Editing a nanobody against a HicA family toxin

The target is a type II toxin-antitoxin system HicA family toxin from the Microgenomates group.

Target sequence: MKILFGHYELCKCLDKLGFVPEKQHGTSHVKFSTPKGHTVPKGSRPFIIVIYNKKQYHPHTCSSYLRQIVQLGFDRDIVITYLQDQY

Starting nanobody, numbered sequentially like the target: EVQLVESGGGLVQPGGSLRLSCVGSGRISGILYRGWYRQAPGQEPEFLARITLGGNIEYADSVKGRFTISRDLAKSTVYLQMDYLKPEDTAVYYCNALLIRGFEEAWGQGTQVTVSS

The predicted pose of the binder on its target:
């Protein structure tokens, strides 16, 4: 299943999942660290870097973000629901 | 544009309390988080607390248990309740906001807090 979303939907999804945002000064990036107490799979970095894009993300980029979130141990169906939520 | 205005600073005796307010105006509905920092003369700015769009809260270890961040969404206001104040809490206190659009930061002009006998 292919889903499309933008920067705004991604930020809201990560916030709803409990990720902790921190601006990376001097960049257009925000580092979203996994929630406190969340166990990440061995070898995974416990964060996702979100890059600002004023347009909707390219489909490949959407797939990459979704994969990254799921690989950090979050349920795919819940993540998709949050990415599609209107907040 | 987002504009932030702090208030509630002042002089207080050690052991006292203050509540800082940060009123936001402009396009405040697209903010990923709002937070508080402080800076004493000759020191680097210090993160204190932040509250995200969804209400998730983070505190710096140095103030956990003494400071409480909260918000009133209807008034577009974020608060910092500071209890058990110590002379080392003396600083200029700044609120900030991180906008979702552009990941740009907005900062207030700061409010002075002085803890002294």
């Amino acid at each position: 299943m292919k889903i499309l979303f933008g920067h705004y939907e991604l930020c809201k999804c990560l916030d709803k999942l409990g990720f902790v945002p921190e601006k990376q000064h001097g960049t257009s990036h925000v580092k979203f660290s996994t929630p406190k107490g969340h166990t990440v799979p061995k070898g995974s970095r416990p964060f996702i870097i979100v890059i600002y894009n004023k347009k909707q993300y390219h489909p490949h980029t959407c797939s990459s973000y979704l994969r990254q979130i799921v690989q950090l141990g979050f349920d795919r169906d819940i993540v998709i629901t949050y990415l599609q939520d209107q907040y | 544009e987002v504009q932030l205005v702090e208030s509630g600073g002042g002089l207080v005796q050690p052991g006292g309390s203050l509540r800082l307010s940060c009123v936001g105006s402009g396009r405040i509905s697209g903010i990923l988080y709002r937070g508080w920092y402080r800076q004493a003369p000759g020191q680097e700015p210090e993160f204190l607390a932040r509250i995200t769009l969804g209400g998730n809260i983070e505190y710096a270890d140095s103030v956990k248990g003494r400071f409480t961040i909260s918000r009133d969404l209807a008034k577009s206001t974020v608060y910092l309740q500071m209890d058990y104040l110590k002379p080392e809490d003396t600083a200029v206190y700044y609120c900030n906001a991180l906008l979702i659009r552009g990941f740009e930061e907005a900062w207030g002009q700061g409010t002075q807090v002085t803890v002294s006998s």

All structures and binding effects described here are computed predictions, not measurements.

What happens with methionine in place of the binder's Leu32 and lysine in place of its Gly102? Leu32 rests against the target's Pro21 and Phe32, while Gly102 only grazes the target's Tyr52.

Result: The variant ranks worse, so the starting design remains the parent sequence, the best so far and the basis for further edits. Met32 additionally reaches the target's Cys11 and Asp15, and Lys102 lies against Tyr52. However, the binder's Phe103 loses its backbone hydrogen bond to target Lys23, and its Ile100 stops packing against target His7. Disturbing this binder loop, CDR3, may cost more than the added contacts repay.

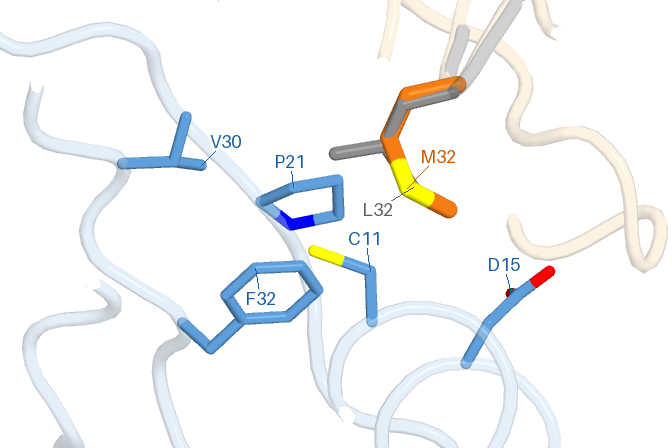
Methionine in place of Leu32 near target Cys11, Asp15, Pro21 and Phe32, with the old side chain gray, the new one orange and target residues blue. These views use one predicted model apiece and draw its polar contacts as dashes; the text counts only contacts that most of the models share.

How does the binder fare with tryptophan in place of Leu32 and arginine in place of Thr52? Both original residues touch the target's Pro21, and Thr52 also hydrogen-bonds to its Asp15.

Result: The pair is predicted to impair binding greatly and is dropped. The nanobody docks differently, with Trp32 hydrogen-bonding to Asp15 and Arg52 forming a salt bridge to it. These bulky side chains probably do not fit the original arrangement.

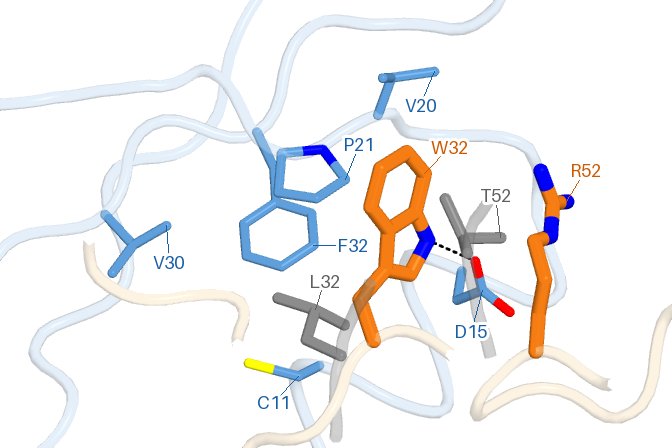
Tryptophan in place of Leu32 and arginine in place of Thr52, near target Asp15, Val20, Pro21 and Phe32.

What about lysine in place of the binder's Thr52 alone, at the same site beside target Asp15 and Pro21?

Result: It ranks far worse, with no reliable docking arrangement, and Thr52 stays. Although a positive charge complements aspartate, the site seems to suit a short side chain better than a long one.

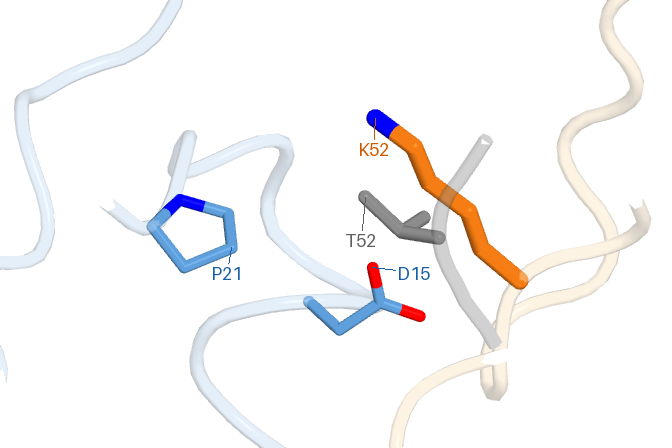
Lysine in place of Thr52, with target Asp15 and Pro21.

What follows from phenylalanine in place of the binder's Arg50 and leucine in place of its Glu105? Arg50 brushes target Pro21, while Glu105 lies against target Lys23 and hydrogen-bonds to His25.

Result: The variant comes out far behind in the prediction and is discarded. Its placement on the target is uncertain. Leucine cannot make glutamate's hydrogen bond, but either edit could be responsible.

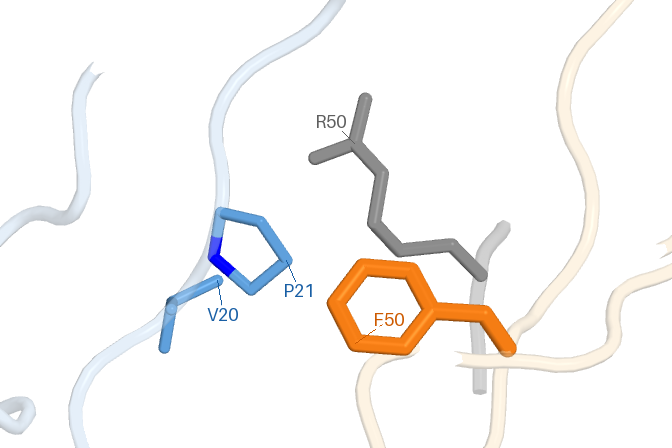
Phenylalanine in place of Arg50, with target Val20 and Pro21.

How does the binder respond to phenylalanine in place of Leu53 and isoleucine in place of Leu98? Leu53 makes only glancing contact with the target's Lys12 and Asp15, and Leu98 sits against its Lys23.

Result: This variant also ranks far worse, leaving the parent sequence unchanged. There is no dependable modelled complex to explain why. Isoleucine branches closer to the backbone than leucine, which might matter in a snug site.

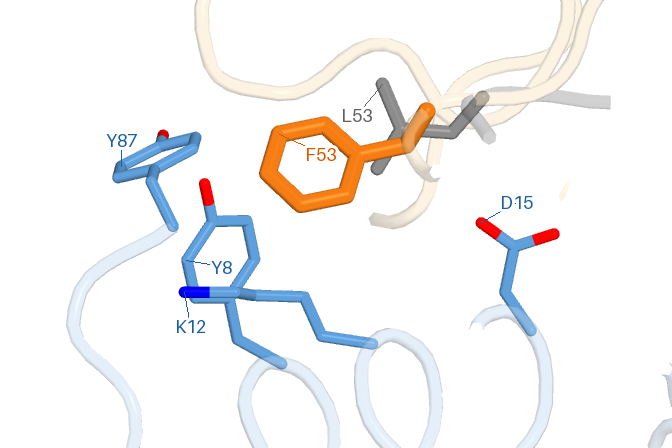
Phenylalanine in place of Leu53, with target Tyr8, Lys12, Asp15 and Tyr87.

What does arginine in place of the binder's Glu105 do by itself? The glutamate contacts the target's Lys23 and His25.

Result: Predicted binding suffers badly, no convincing pose emerges, and Glu105 is retained. Reversing the charge beside a lysine plausibly turns attraction into repulsion.

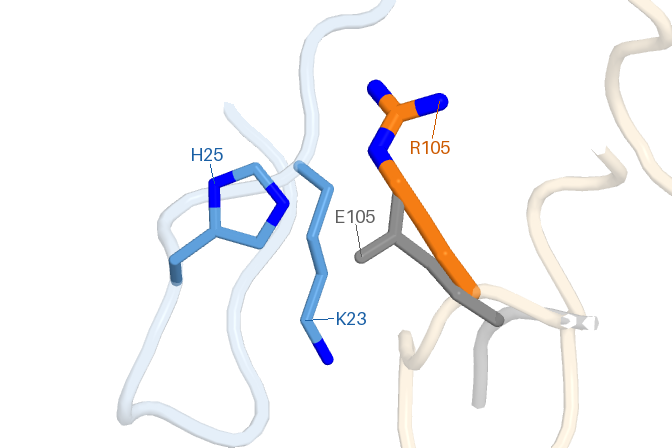
Arginine in place of Glu105, laid onto the parent sequence's pose beside target Lys23 and His25.

What is the effect of valine in place of the binder's Asn56? This CDR2 asparagine hydrogen-bonds to both the side chain and the backbone of target Asp15.

Result: The modelled interaction gets stronger, and this variant becomes the parent sequence. Val56 and the binder's Glu58 now pack against target Val20, and its Leu53 settles onto target Lys12 and Asp15. The asparagine's hydrogen bonds disappear, as do those from binder Tyr33 and Thr52. Nonpolar packing on Val20 apparently outweighs these losses, perhaps because exposed hydrogen bonds must compete with water.

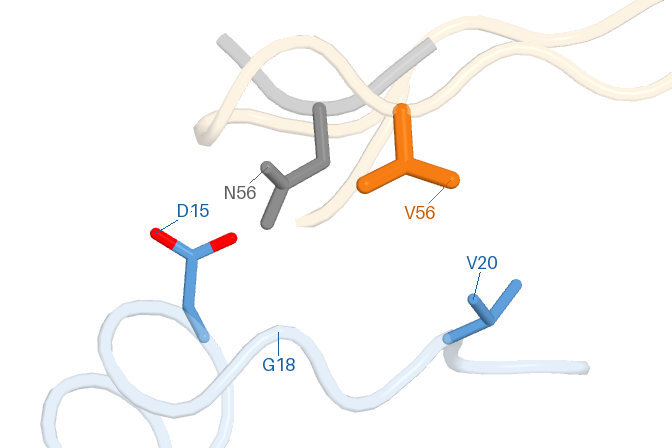
Valine in place of Asn56, with target Asp15, Gly18 and Val20.

Where do serine in place of the binder's Leu53 and tyrosine in place of its Ile100 lead? Leu53 covers target Lys12 and Asp15. Ile100 touches target Tyr8, Cys11 and Lys12, and its backbone hydrogen-bonds to His7.

Result: The variant falls far behind in the prediction and is set aside. Ser53 hydrogen-bonds to Asp15 and Tyr100 keeps most of isoleucine's contacts, but neither packs against Lys12. The binder's Leu32 also leaves target Pro21. Poorer nonpolar packing is a possible cause.

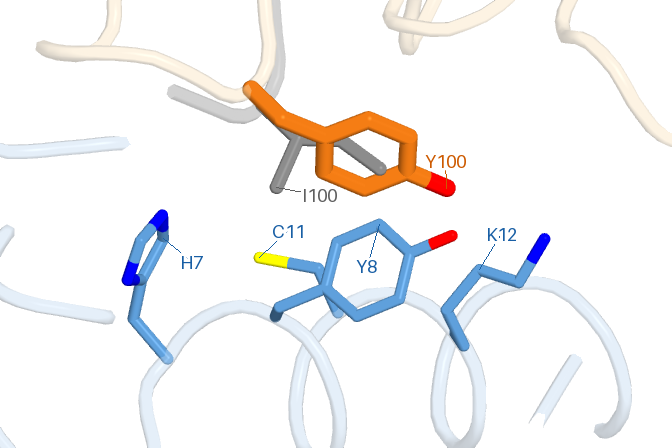
Tyrosine in place of Ile100, with target His7, Tyr8, Cys11 and Lys12.

What happens with lysine in place of the binder's Leu53 and valine in place of its Phe103? Leu53 meets target Lys12 and Asp15. Phe103 nestles among the target's His7, Cys11, His29, Val30, Val50 and Tyr52, with a backbone hydrogen bond to Lys23.

Result: The variant ranks far worse, has no trustworthy pose and is not kept. Valine may underfill the phenylalanine's pocket, and the new lysine could be repelled by Lys12.

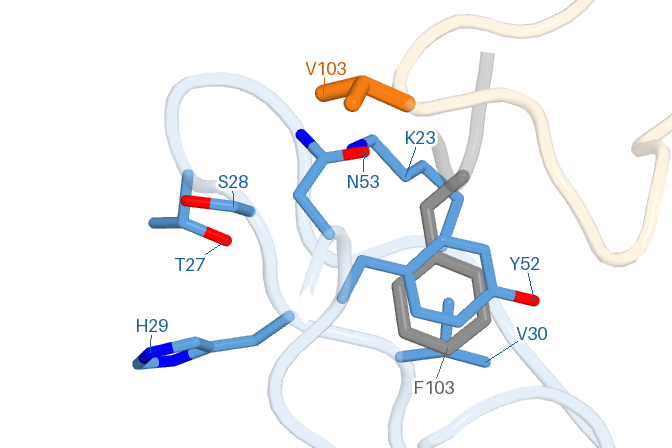
Valine in place of Phe103, near target Lys23, His29, Val30 and Tyr52.

How does aspartate in place of the binder's Tyr33 fare? This CDR1 tyrosine rests on target Pro21.

Result: The modelled interaction gets weaker, so Tyr33 stays. Asp33 still touches Pro21, and the binder's Arg50 gains a hydrogen bond to that proline's backbone. Yet binder Thr52, Glu58 and Leu98 lose their packing on target Pro21, Val20 and Val30, respectively. A small charged group probably suits this nonpolar strand less well than an aromatic ring.

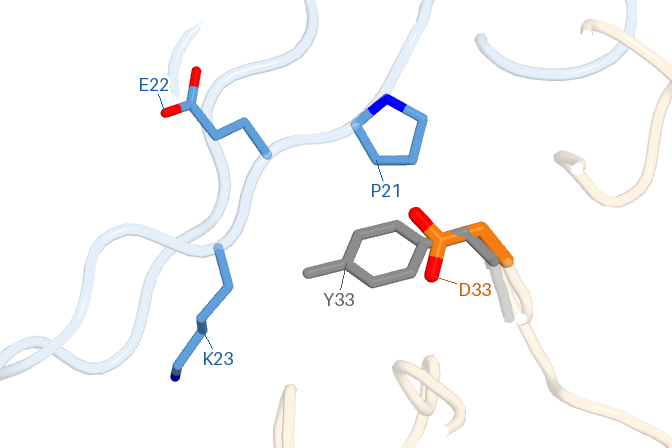
Aspartate in place of Tyr33, with target Pro21, Glu22 and Lys23.

What comes of tryptophan in place of the binder's Arg101 together with valine in place of its Phe103? Arg101 only skims the target's Tyr52, while Phe103 fills the pocket beside it.

Result: The pair is predicted to impair binding severely and is not adopted. Trp101 makes little contact, brushing target His7 and Asn53. Val103 keeps the backbone hydrogen bond to target Lys23 but none of the ring's packing, the likelier source of the drop.

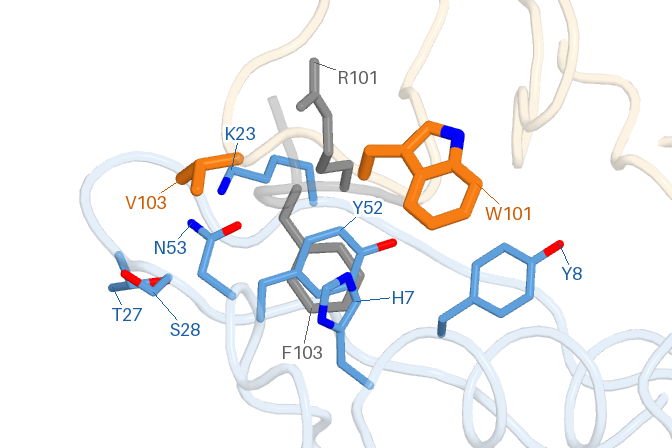
Valine in place of Phe103 and tryptophan in place of Arg101, near target His7, Lys23, Tyr52 and Asn53.

And valine in place of the binder's Phe103 alone, removing the ring that sits among target His7, Val30, Tyr52 and their neighbors?

Result: It too ranks far worse, and Phe103 is retained. Val103 holds the backbone bond and touches target Ser28, but the original pocket contacts vanish. This edit alone is enough for a large predicted loss, suggesting that the ring anchors the interface.

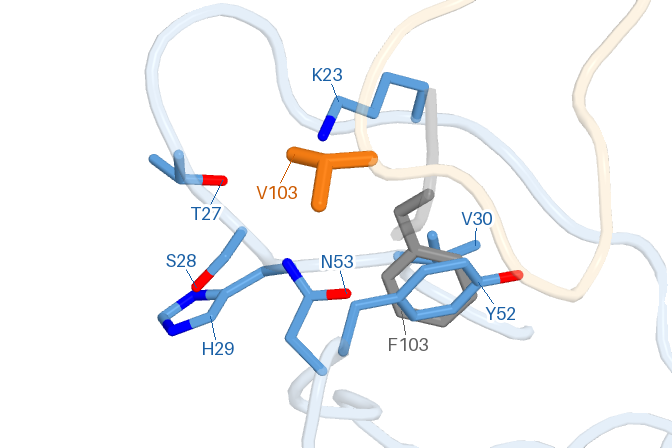
Valine in place of Phe103, near target Lys23, Ser28, His29, Val30 and Tyr52.

What about methionine in place of the binder's Arg34 and phenylalanine in place of its Gly54? Arg34 has no consistent target contact, and Gly54 hydrogen-bonds through its backbone to target Asp15.

Result: The variant comes out ahead in the prediction, and both edits enter the parent sequence. Phe54 preserves the backbone bond while spreading over the target's Lys12, Asp15, Lys16 and Tyr87. Hydrogen bonds return from binder Tyr33 to the target's Lys23 backbone and from binder Thr52 to Asp15. An aromatic ring suits the long carbon stems of lysines, so Phe54 is the likelier contributor. Met34 makes no steady contact, though an indirect effect remains possible.

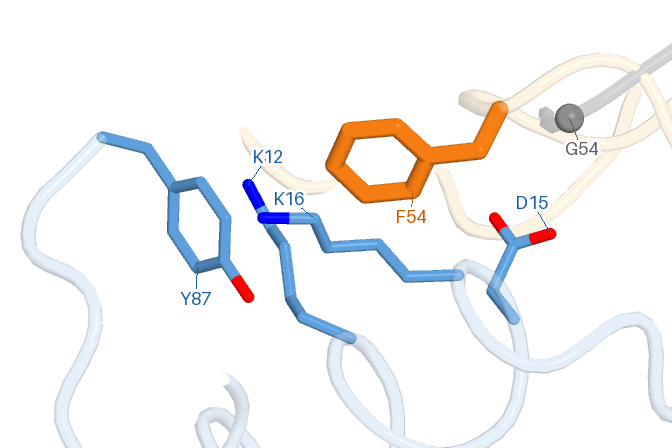
Phenylalanine in place of Gly54, with target Lys12, Asp15, Lys16 and Tyr87.

How does the binder do with arginine in place of Phe54 and tryptophan in place of Phe103? The first ring lies over target Lys12, Asp15, Lys16 and Tyr87, and the second occupies the pocket by target His7 and Val30.

Result: The variant ranks far worse and cannot be placed with confidence, so both phenylalanines stay. Arginine may be repelled by the lysines, and tryptophan may overfill the pocket, but the effects cannot be separated.

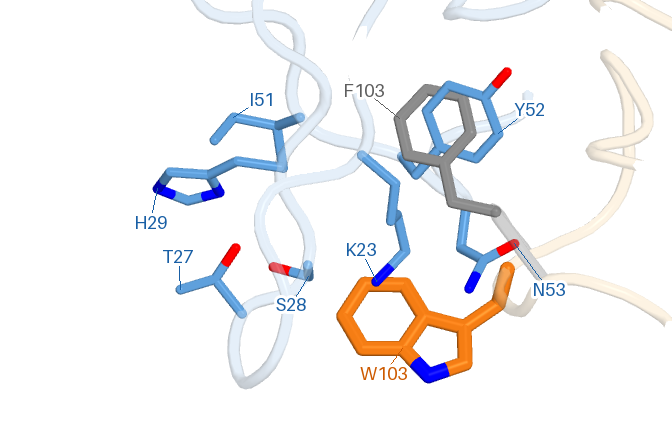
Tryptophan in place of Phe103, near target Lys23, His29, Ile51 and Tyr52.

What follows from phenylalanine in place of the binder's Leu32 and asparagine in place of its Leu53? Leu32 contacts the target's Pro21 and Phe32, and Leu53 now hydrogen-bonds through its backbone to target Asp15.

Result: The prediction puts this variant far behind, without a reliable pose, and it is dropped. Crowding at binder position 32 would fit the methionine and tryptophan variants too, although each included another edit.

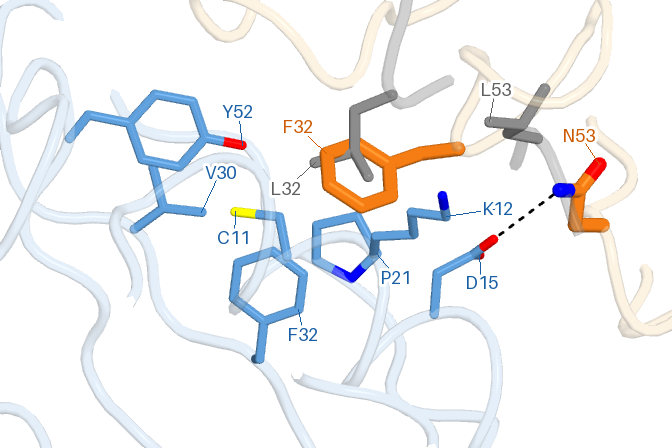
Phenylalanine in place of Leu32 and asparagine in place of Leu53, near target Lys12, Asp15, Pro21 and Phe32.

What happens with phenylalanine in place of the binder's Leu53 and leucine in place of its Ile100? Their backbones hydrogen-bond to target Asp15 and His7, respectively, and Ile100 also leans on target Tyr8.

Result: The pair is predicted to improve binding and is kept. Both backbone bonds persist, and Leu100 reaches target Cys11 as well as Tyr8, perhaps fitting this helix more closely. The contacts show no particular benefit from Phe53, and neither edit is tested alone. Its tolerance here casts suspicion on Ile98 in the earlier pairing, although the parent sequence has since changed.

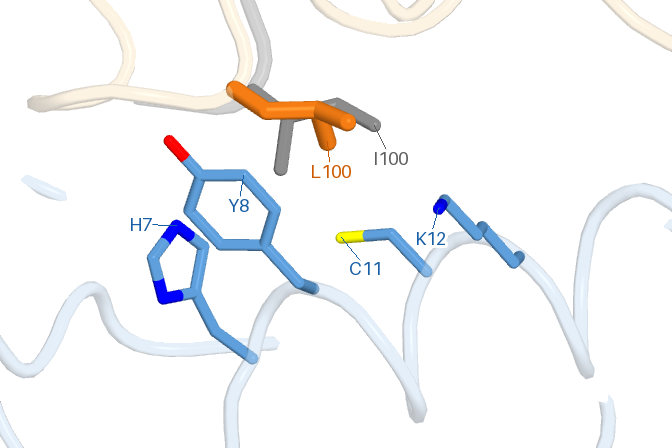
Leucine in place of Ile100, with target His7, Tyr8, Cys11 and Lys12.

This variant is the overall best, carrying Met34, Phe53, Phe54, Val56 and Leu100. It ranks far better than the starting design, with a confidently predicted interface.

Final sequence: EVQLVESGGGLVQPGGSLRLSCVGSGRISGILYMGWYRQAPGQEPEFLARITFFGVIEYADSVKGRFTISRDLAKSTVYLQMDYLKPEDTAVYYCNALLLRGFEEAWGQGTQVTVSS

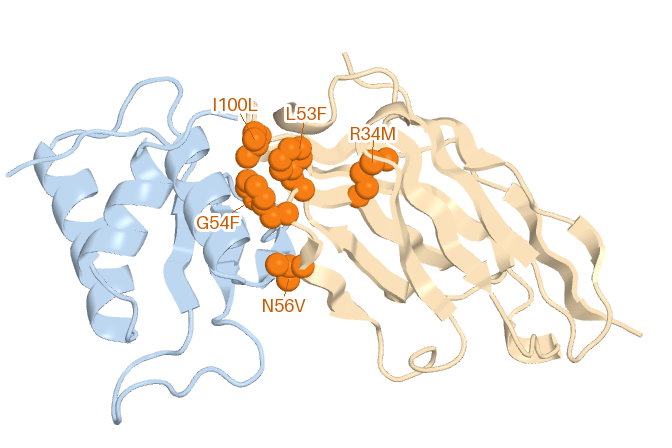
The whole final complex, with the target pale blue, the binder pale orange and side chains that differ from the start as orange spheres.

What does this target want from a binder? The predictions favor phenylalanine at binder position 103, filling the pocket around target His7, Val30 and Tyr52. Nearby, they favor leucines at 98 and 100, and glutamate at 105 facing target His25. In CDR2, they favor a short threonine at 52 beside target Asp15, valine at 56 on target Val20, and an aromatic ring at 54 over target Lys12 and Lys16, with the backbone bonds to Asp15 intact. The binder's Leu32 and Tyr33 cover target Pro21.

Single edits argue against valine at binder position 103, lysine at 52, arginine at 105 and aspartate at 33. Larger side chains at 32 and polar ones at 53 also fare poorly in the predictions, but that evidence comes only from paired edits.